The target is a YlxR domain-containing protein from Nitratifractor.

Target sequence: MPVKKYPIRMCIACRNREPQHTLIRIQFESGQVMPYRGFGRSSYICRSCSQDSKRIKQLSKRFRIQEDVLVKLLKECTTDG

Starting antibody Fv, numbered sequentially along each chain: VH: DVQLKQSGPGLVQPSQSLSITCTVSGFSLTDSSVHWVRQSPGKGLEWLGVIFSTGLKFYNAAFISRLTISKDNSKSQVFFKMNSLQANDTGIYYCGRVDLEVKRSYWGQGTSVTVSS VL: DIQMTQTTSSLSASLGDRVTISCRASQDIYYYLNWYQQKPDGTVKLLIYYASELASGVPSRFSGSGSGTDYSLTISNLEQEDIATYFCQQTDGYPRTFGGGTKLEIK

The predicted pose of the binder on its target:
Amino acid sequence: MPVKKYPIRMCIACRNREPQHTLIRIQFESGQVMPYRGFGRSSYICRSCSQDSKRIKQLSKRFRIQEDVLVKLLKECTTDG
Amino acid sequence: DVQLKQSGPGLVQPSQSLSITCTVSGFSLTDSSVHWVRQSPGKGLEWLGVIFSTGLKFYNAAFISRLTISKDNSKSQVFFKMNSLQANDTGIYYCGRVDLEVKRSYWGQGTSVTVSS
Amino acid sequence: DIQMTQTTSSLSASLGDRVTISCRASQDIYYYLNWYQQKPDGTVKLLIYYASELASGVPSRFSGSGSGTDYSLTISNLEQEDIATYFCQQTDGYPRTFGGGTKLEIK
Repeated sequence: MPVKKYPIRMCIACRNREPQHTLIRIQFESGQVMPYRGFGRSSYICRSCSQDSKRIKQLSKRFRIQEDVLVKLLKECTTDG
Repeated sequence: DVQLKQSGPGLVQPSQSLSITCTVSGFSLTDSSVHWVRQSPGKGLEWLGVIFSTGLKFYNAAFISRLTISKDNSKSQVFFKMNSLQANDTGIYYCGRVDLEVKRSYWGQGTSVTVSS
Repeated sequence: DIQMTQTTSSLSASLGDRVTISCRASQDIYYYLNWYQQKPDGTVKLLIYYASELASGVPSRFSGSGSGTDYSLTISNLEQEDIATYFCQQTDGYPRTFGGGTKLEIK
């Protein structure tokens, strides 16, 4: 079997697969979306979906979070290493 | 032109509190996080905590009982307060962030803290 | 907490040399690893993020590699300005944790 250099993860919005480091890493704790804490289950959103207003509207309903709060969270996770 | 500028006292007596203000420019605290790190001869670099754009905070468990991080978005200021300082808290305290969009780290100039015995 | 270990605390090398600095994590960190350069004046600069991605403005003689628990920073063609202390940092989880640093000197 070939060994890939980087893990590949799926965007939970568009289902496209990308290298893990190109994706925004988030976590759900008690039904609330937040930055990944470092343990437990993580989810991934690609940067293009985080910038797409239609995807943001869909995700905000799914996550039960206001759109403007979600956009700020995702931007922060993109810029915070 | 991202900058983080730190202010606060350099000499602290034992059991006293340390307060540092990190004033930021070139980015907004409403969509960015700020981390706190210290460097000491005995323990090297230690991450202390982060405050996120929403006000959510993660603290290093070793410091959570005596550390408070807060901010004022309108003044572009992040506040660091640590109580009950002892000699082994001597070191240089930094605010900073990594921005992976521009692929750079930004660090304050550091606040040198000496806890006299 | 994820412990990061740099077993070599200091290195001495000649101009033009190739040096490798090692960093080991206490568990898999899935390439979530940064390398920083701290100059003698105390200023800190990001060199590498996500184990092997070059930060902005960093010369190509710097490279990062590794996977799992074992990671390395390589400096090719050592130059005088590379006198610094080099730290690894895991970014897989909180708290963020750093290696103890490797001080590089030019002999």

All structures and binding effects described here are computed estimates, and none has been tested experimentally.

## Heavy-chain F52I

Swapping F52I in heavy-chain CDR-H2 made the modelled interaction weaker, so the starting design stayed the baseline. The phenylalanine had rested against target P35, on a strand, and E76, on a helix, while isoleucine only grazed L73 and E76. A shorter, branched side chain probably could not span that gap as a flat ring did. Several light-chain hydrogen bonds also disappeared.

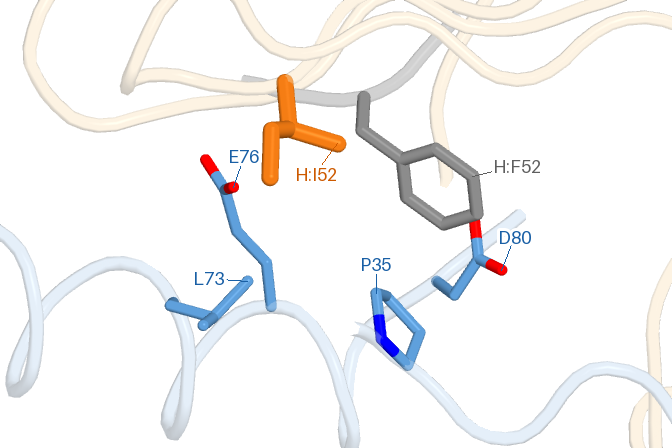
Heavy-chain F52I beside target P35, L73, E76 and D80, with the old side chain in gray, the new one in orange and target residues in blue. The close-ups each come from a single predicted structure, whose polar contacts are dashed; the description keeps to bonds found in a majority of the models.

## Light-chain S52D

The light-chain CDR-L2 swap S52D was expected to enhance affinity and became part of the baseline. Serine had hydrogen-bonded to target Y6, whereas aspartate lay against K4 and formed a salt bridge with it. This target loop carries lysines at both K4 and K5, so the added negative charge was the likely benefit.

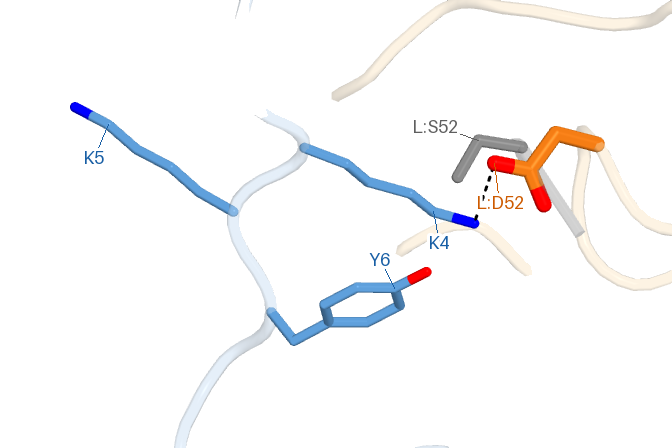
Light-chain S52D with target K4, K5 and Y6.

## Heavy-chain S53Y and L56Y, light-chain Y30V and N34T

This variant combined heavy-chain S53Y and L56Y in CDR-H2 with light-chain Y30V and N34T in CDR-L1. It was computed to be strongly unfavorable and was dropped.

Heavy-chain S53 had hydrogen-bonded to target E76 through both backbone and side chain. Tyrosine gave up those bonds, lying along K72, L73 and E76 and bonding to the backbone of V69 and L73. Heavy-chain Y56 settled against target M34, light-chain V30 kept the contact with target P7, and light-chain T34 lost a faint touch on target G81. Losing the serine's bonds was a plausible cost, but no swap was tested alone.

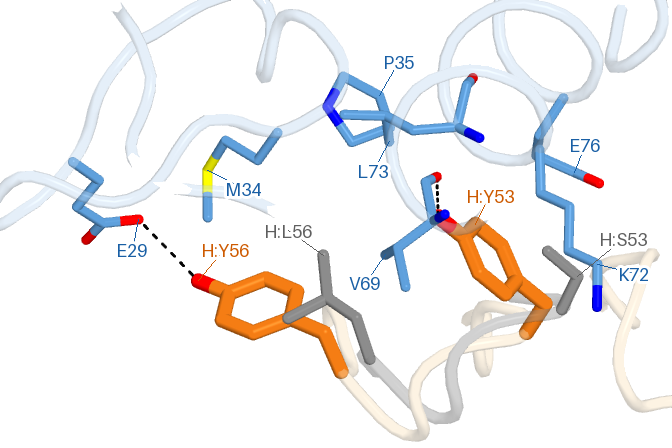
Heavy-chain S53Y and L56Y near target M34, P35, V69, K72, L73 and E76.

## Heavy-chain L100N

With L100N in heavy-chain CDR-H3, the modelled interaction got much weaker, and leucine was retained. It had nestled against T79, D80 and G81 at the end of the target chain, with a backbone-to-backbone hydrogen bond to T79. Asparagine still touched T79 but bonded to the T78 backbone instead. The bonds from heavy-chain S33 to target D80 and from heavy-chain V98 to target G81 also vanished, suggesting that leucine helped seat the whole tail.

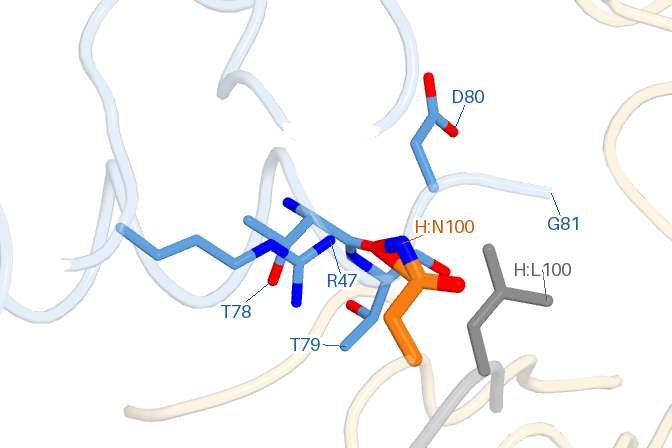
Heavy-chain L100N with target T78, T79, D80 and G81.

## Heavy-chain L100Q

Heavy-chain L100Q was expected to reduce affinity sharply and was not kept. Glutamine traded leucine's hold on target T79 through G81 for contact with T78 and a bond to its backbone. Target D80 gained a salt bridge with light-chain R96 but lost its hydrogen bonds to heavy-chain S33 and H35. A longer amide was apparently no substitute for leucine's nonpolar surface.

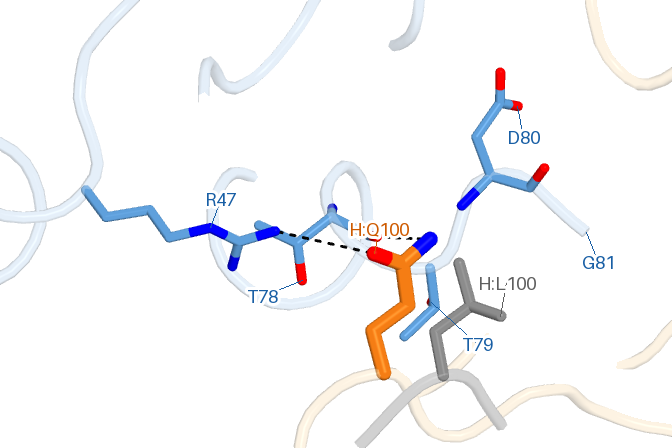
Heavy-chain L100Q with target T78, T79, D80 and G81.

## Heavy-chain V98M

The CDR-H3 swap V98M left the modelled interaction essentially unchanged, and the baseline kept valine. Both residues touched target G81 and made the same backbone-to-backbone hydrogen bond with it. That bond needs no particular side chain, which may explain the tolerance.

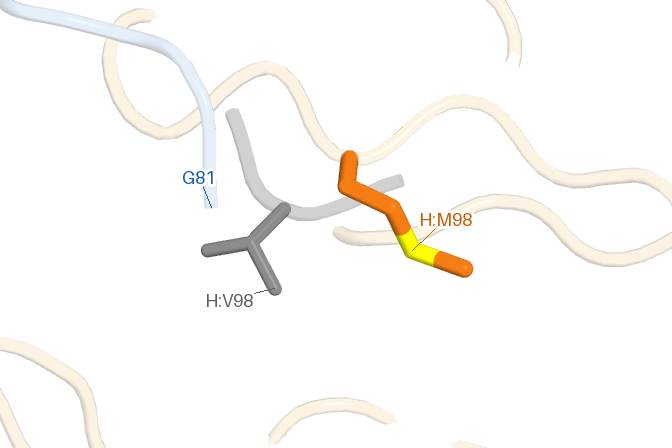
Heavy-chain V98M beside target G81.

## Heavy-chain L100Y

Heavy-chain L100Y was computed to be highly unfavorable, leaving the baseline as it was. Tyrosine shifted the backbone pairing from target T79 to T78 and lost the contact with G81. It touched and hydrogen-bonded to D80, but heavy-chain S33 and H35 no longer bonded to that residue. The bulky ring seemed to rearrange the tail at the expense of its existing partners.

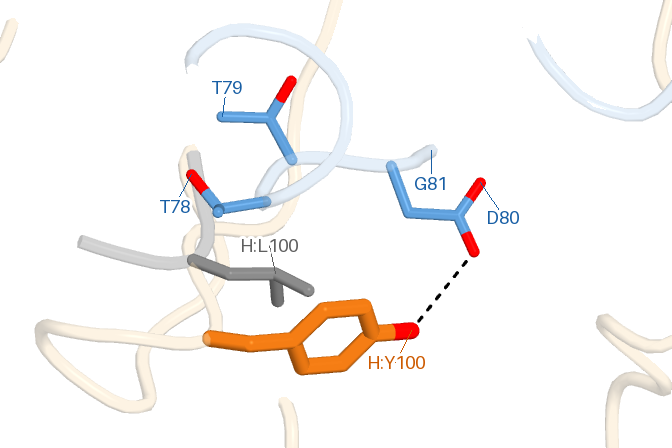
Heavy-chain L100Y with target T78, T79, D80 and G81.

## Heavy-chain L100K

A much weaker modelled interaction followed heavy-chain L100K, which was discarded. Lysine preserved the backbone bond and contact with target T79, but no longer lay against D80 or G81 and formed no salt bridge. The backbone bond alone therefore seemed insufficient. All four replacements were more polar than leucine and lost its contact with G81, pointing to a need for a snug aliphatic fit.

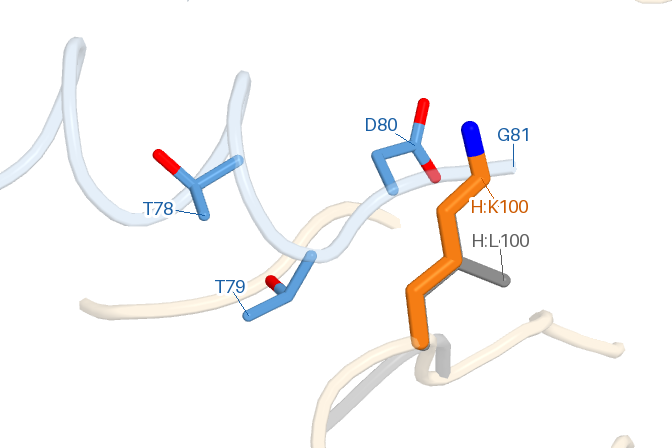
Heavy-chain L100K with target T78, T79, D80 and G81.

## Light-chain D92E

D92E in light-chain CDR-L3 was computed to be about neutral and was not carried forward. Aspartate and glutamate each formed a salt bridge with R25 on a target strand. The flexible arginine could presumably accommodate either length.

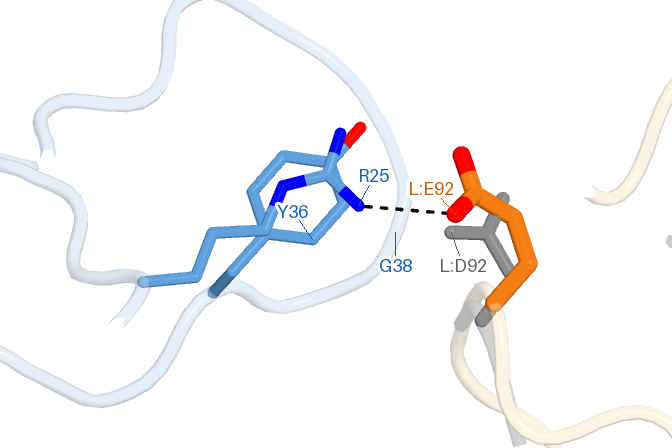
Light-chain D92E near target R25, Y36 and G38.

## Heavy-chain F52W

Heavy-chain F52W strengthened the modelled interaction and joined light-chain S52D in the baseline. Tryptophan kept phenylalanine's contacts with target P35 and E76 and extended them to L73, C77 and D80, while light-chain R96 gained a salt bridge with D80. Taken with the isoleucine result, this suggested that the space between strand and helix rewards a broad aromatic surface.

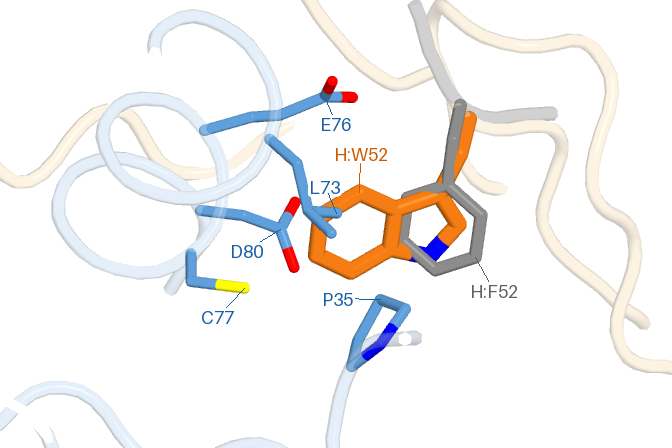
Heavy-chain F52W with target P35, L73, E76, C77 and D80.

## Heavy-chain T30N and R97E, light-chain Y30S and Y31D

Heavy-chain T30N (CDR-H1) and R97E (CDR-H3) came together with light-chain Y30S and Y31D (CDR-L1). The set was expected to reduce affinity, and none of it was kept.

Heavy-chain N30 gained a backbone hydrogen bond to target K72, and heavy-chain position 97 made no lasting target contact either way. Light-chain S30 lost the tyrosine's contact with target P7. Light-chain Y31 had covered target K4, K5 and Y6 and bonded to the K5 backbone, whereas aspartate engaged only Y6. Stripping both rings from this loop may have been the cost, though the swaps could not be separated.

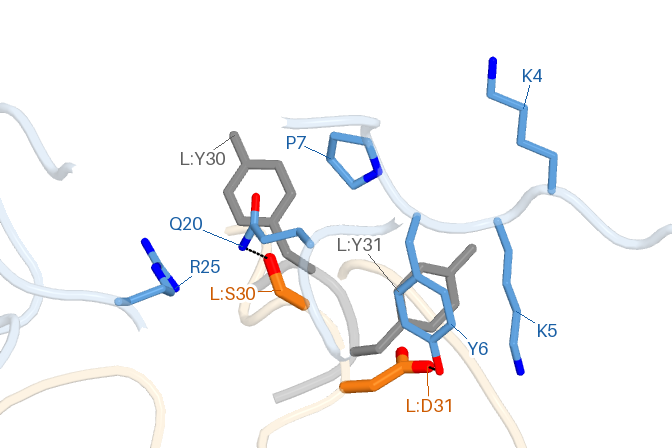
Light-chain Y31D and Y30S near target K4, K5, Y6, P7, Q20 and R25.

## Heavy-chain T54V

Predicted affinity hardly moved with T54V in heavy-chain CDR-H2, so threonine stayed. It had made no consistent target contact, while the nonpolar valine leaned on helix residues V69 and K72. Heavy-chain D31 meanwhile lost a salt bridge with target K72, which may have offset the gain.

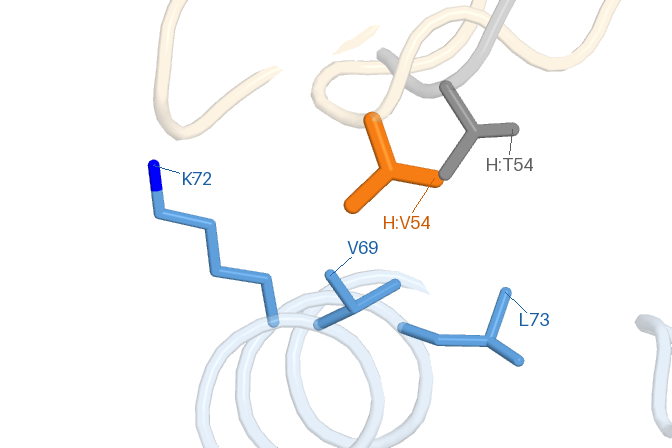
Heavy-chain T54V beside target V69, K72 and L73.

## Heavy-chain L56F, light-chain Y30D, E53F and D92N

This variant paired heavy-chain L56F with light-chain Y30D, E53F and D92N. It was computed to be favorable, and all four swaps entered the baseline.

In CDR-H2, F56 widened leucine's contact with target P35 to include M34, a nonpolar patch suited to a ring. In CDR-L1, D30 exchanged contact with target P7 for a salt bridge to R9 and a backbone hydrogen bond to Q20. In CDR-L2, E53 had no stable partner, but F53 lay against the rings of target Y6 and H21. In CDR-L3, N92 replaced the salt bridge to target R25 with a hydrogen bond. The gain belonged to the group, and any one swap could have been neutral or costly.

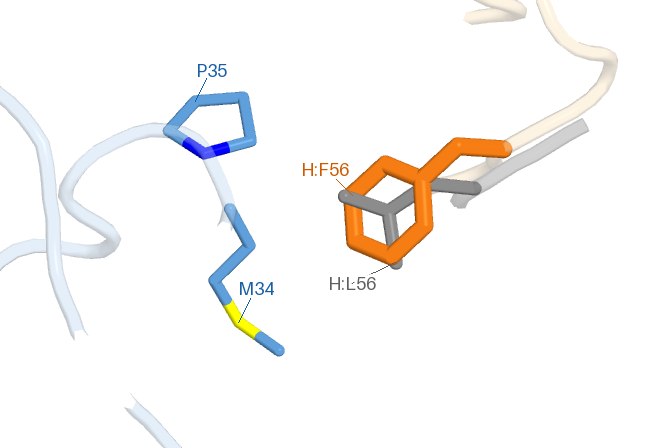
Heavy-chain L56F with target M34 and P35.

## Heavy-chain W52R, light-chain Y50N, D52Y and N92Q

Combining heavy-chain W52R with light-chain Y50N, D52Y and N92Q made the modelled interaction far weaker, and the baseline stood.

Heavy-chain R52 formed salt bridges with target E76 and D80 but lost C77, and heavy-chain S33 lost its bond to D80. In CDR-L2, N50 still touched target H21 but gave up tyrosine's contact with Y6 and hydrogen bond to Q20. Light-chain Y52 stayed against target Y6 without aspartate's bond to it or the K4 salt bridge. Light-chain Q92 kept the bond to target R25. Two previously favorable residues were removed at once, and the new salt bridges apparently could not cover the combined losses.

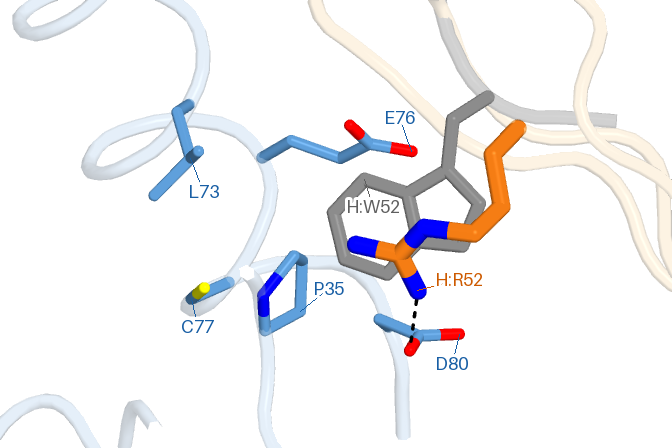
Heavy-chain W52R with target P35, L73, E76, C77 and D80.

## Heavy-chain D31N, W52F and D99S, light-chain D30E

Heavy-chain D31N, W52F and D99S, together with light-chain D30E, were expected to reduce affinity and were not adopted.

Heavy-chain positions 31 (CDR-H1) and 99 (CDR-H3) only brushed target E76 and T79, respectively, before and after. Light-chain E30 kept aspartate's interactions and added a salt bridge to target R25. Heavy-chain F52 lost tryptophan's reach to target C77 and D80, and heavy-chain F56 slipped off target P35. That reversion was the likeliest cause, since phenylalanine had already fared worse than tryptophan in a single swap.

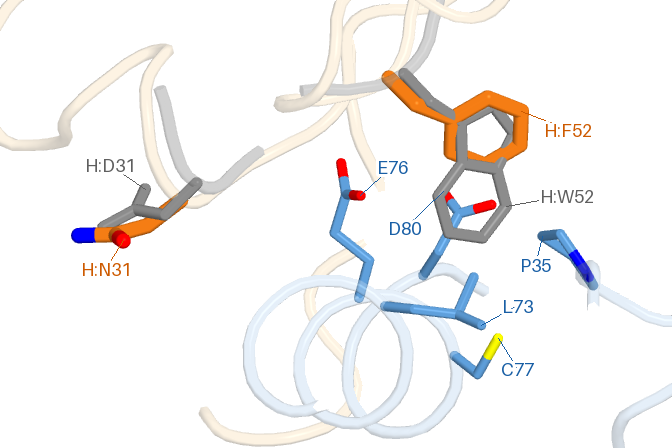
Heavy-chain W52F and D31N near target P35, L73, E76, C77 and D80.

## The resulting design

The best design carried heavy-chain F52W and L56F with light-chain Y30D, S52D, E53F and D92N. Its modelled interaction was much stronger than that of the starting design, and its interface was predicted with confidence.

Sequence: VH: DVQLKQSGPGLVQPSQSLSITCTVSGFSLTDSSVHWVRQSPGKGLEWLGVIWSTGFKFYNAAFISRLTISKDNSKSQVFFKMNSLQANDTGIYYCGRVDLEVKRSYWGQGTSVTVSS VL: DIQMTQTTSSLSASLGDRVTISCRASQDIDYYLNWYQQKPDGTVKLLIYYADFLASGVPSRFSGSGSGTDYSLTISNLEQEDIATYFCQQTNGYPRTFGGGTKLEIK

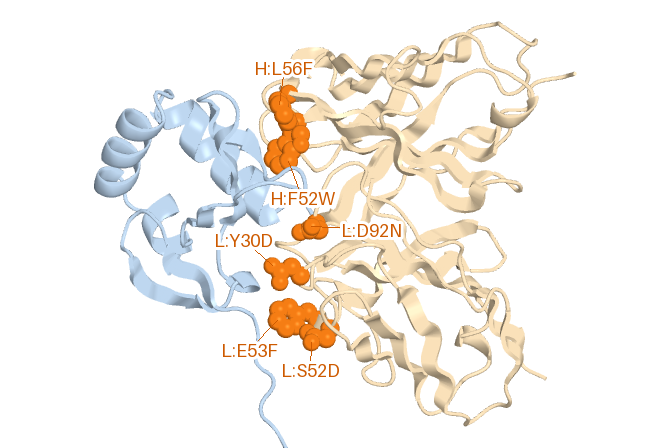
The whole complex, with the target in pale blue, the binder in pale orange and side chains that differ from the start as orange spheres.

## What the predictions favor

At the target's tail, the predictions favor leucine at heavy-chain 100, backbone pairing with target T79 and G81, and heavy-chain S33 and H35 with light-chain R96 around target D80. Between target P35 and the helix, they favor tryptophan at heavy-chain 52, with the small S53 beside it bonding to target E76.

On the light-chain side, they favor aspartate at 52, facing target K4. Aromatic residues at light-chain 31, 50 and 53 around target Y6, an acid at light-chain 30 near target R9, and phenylalanine at heavy-chain 56 also fit, though their support came only from combined swaps. Light-chain 92 kept a polar link to target R25 with every acid or amide tried, and heavy-chain 54 and 98 each tolerated a nonpolar swap.

The predictions argue against polar, charged or bulky replacements for heavy-chain L100, against shrinking the ring at heavy-chain 52, and against new contacts that displace the hydrogen bonds to target E76 and D80.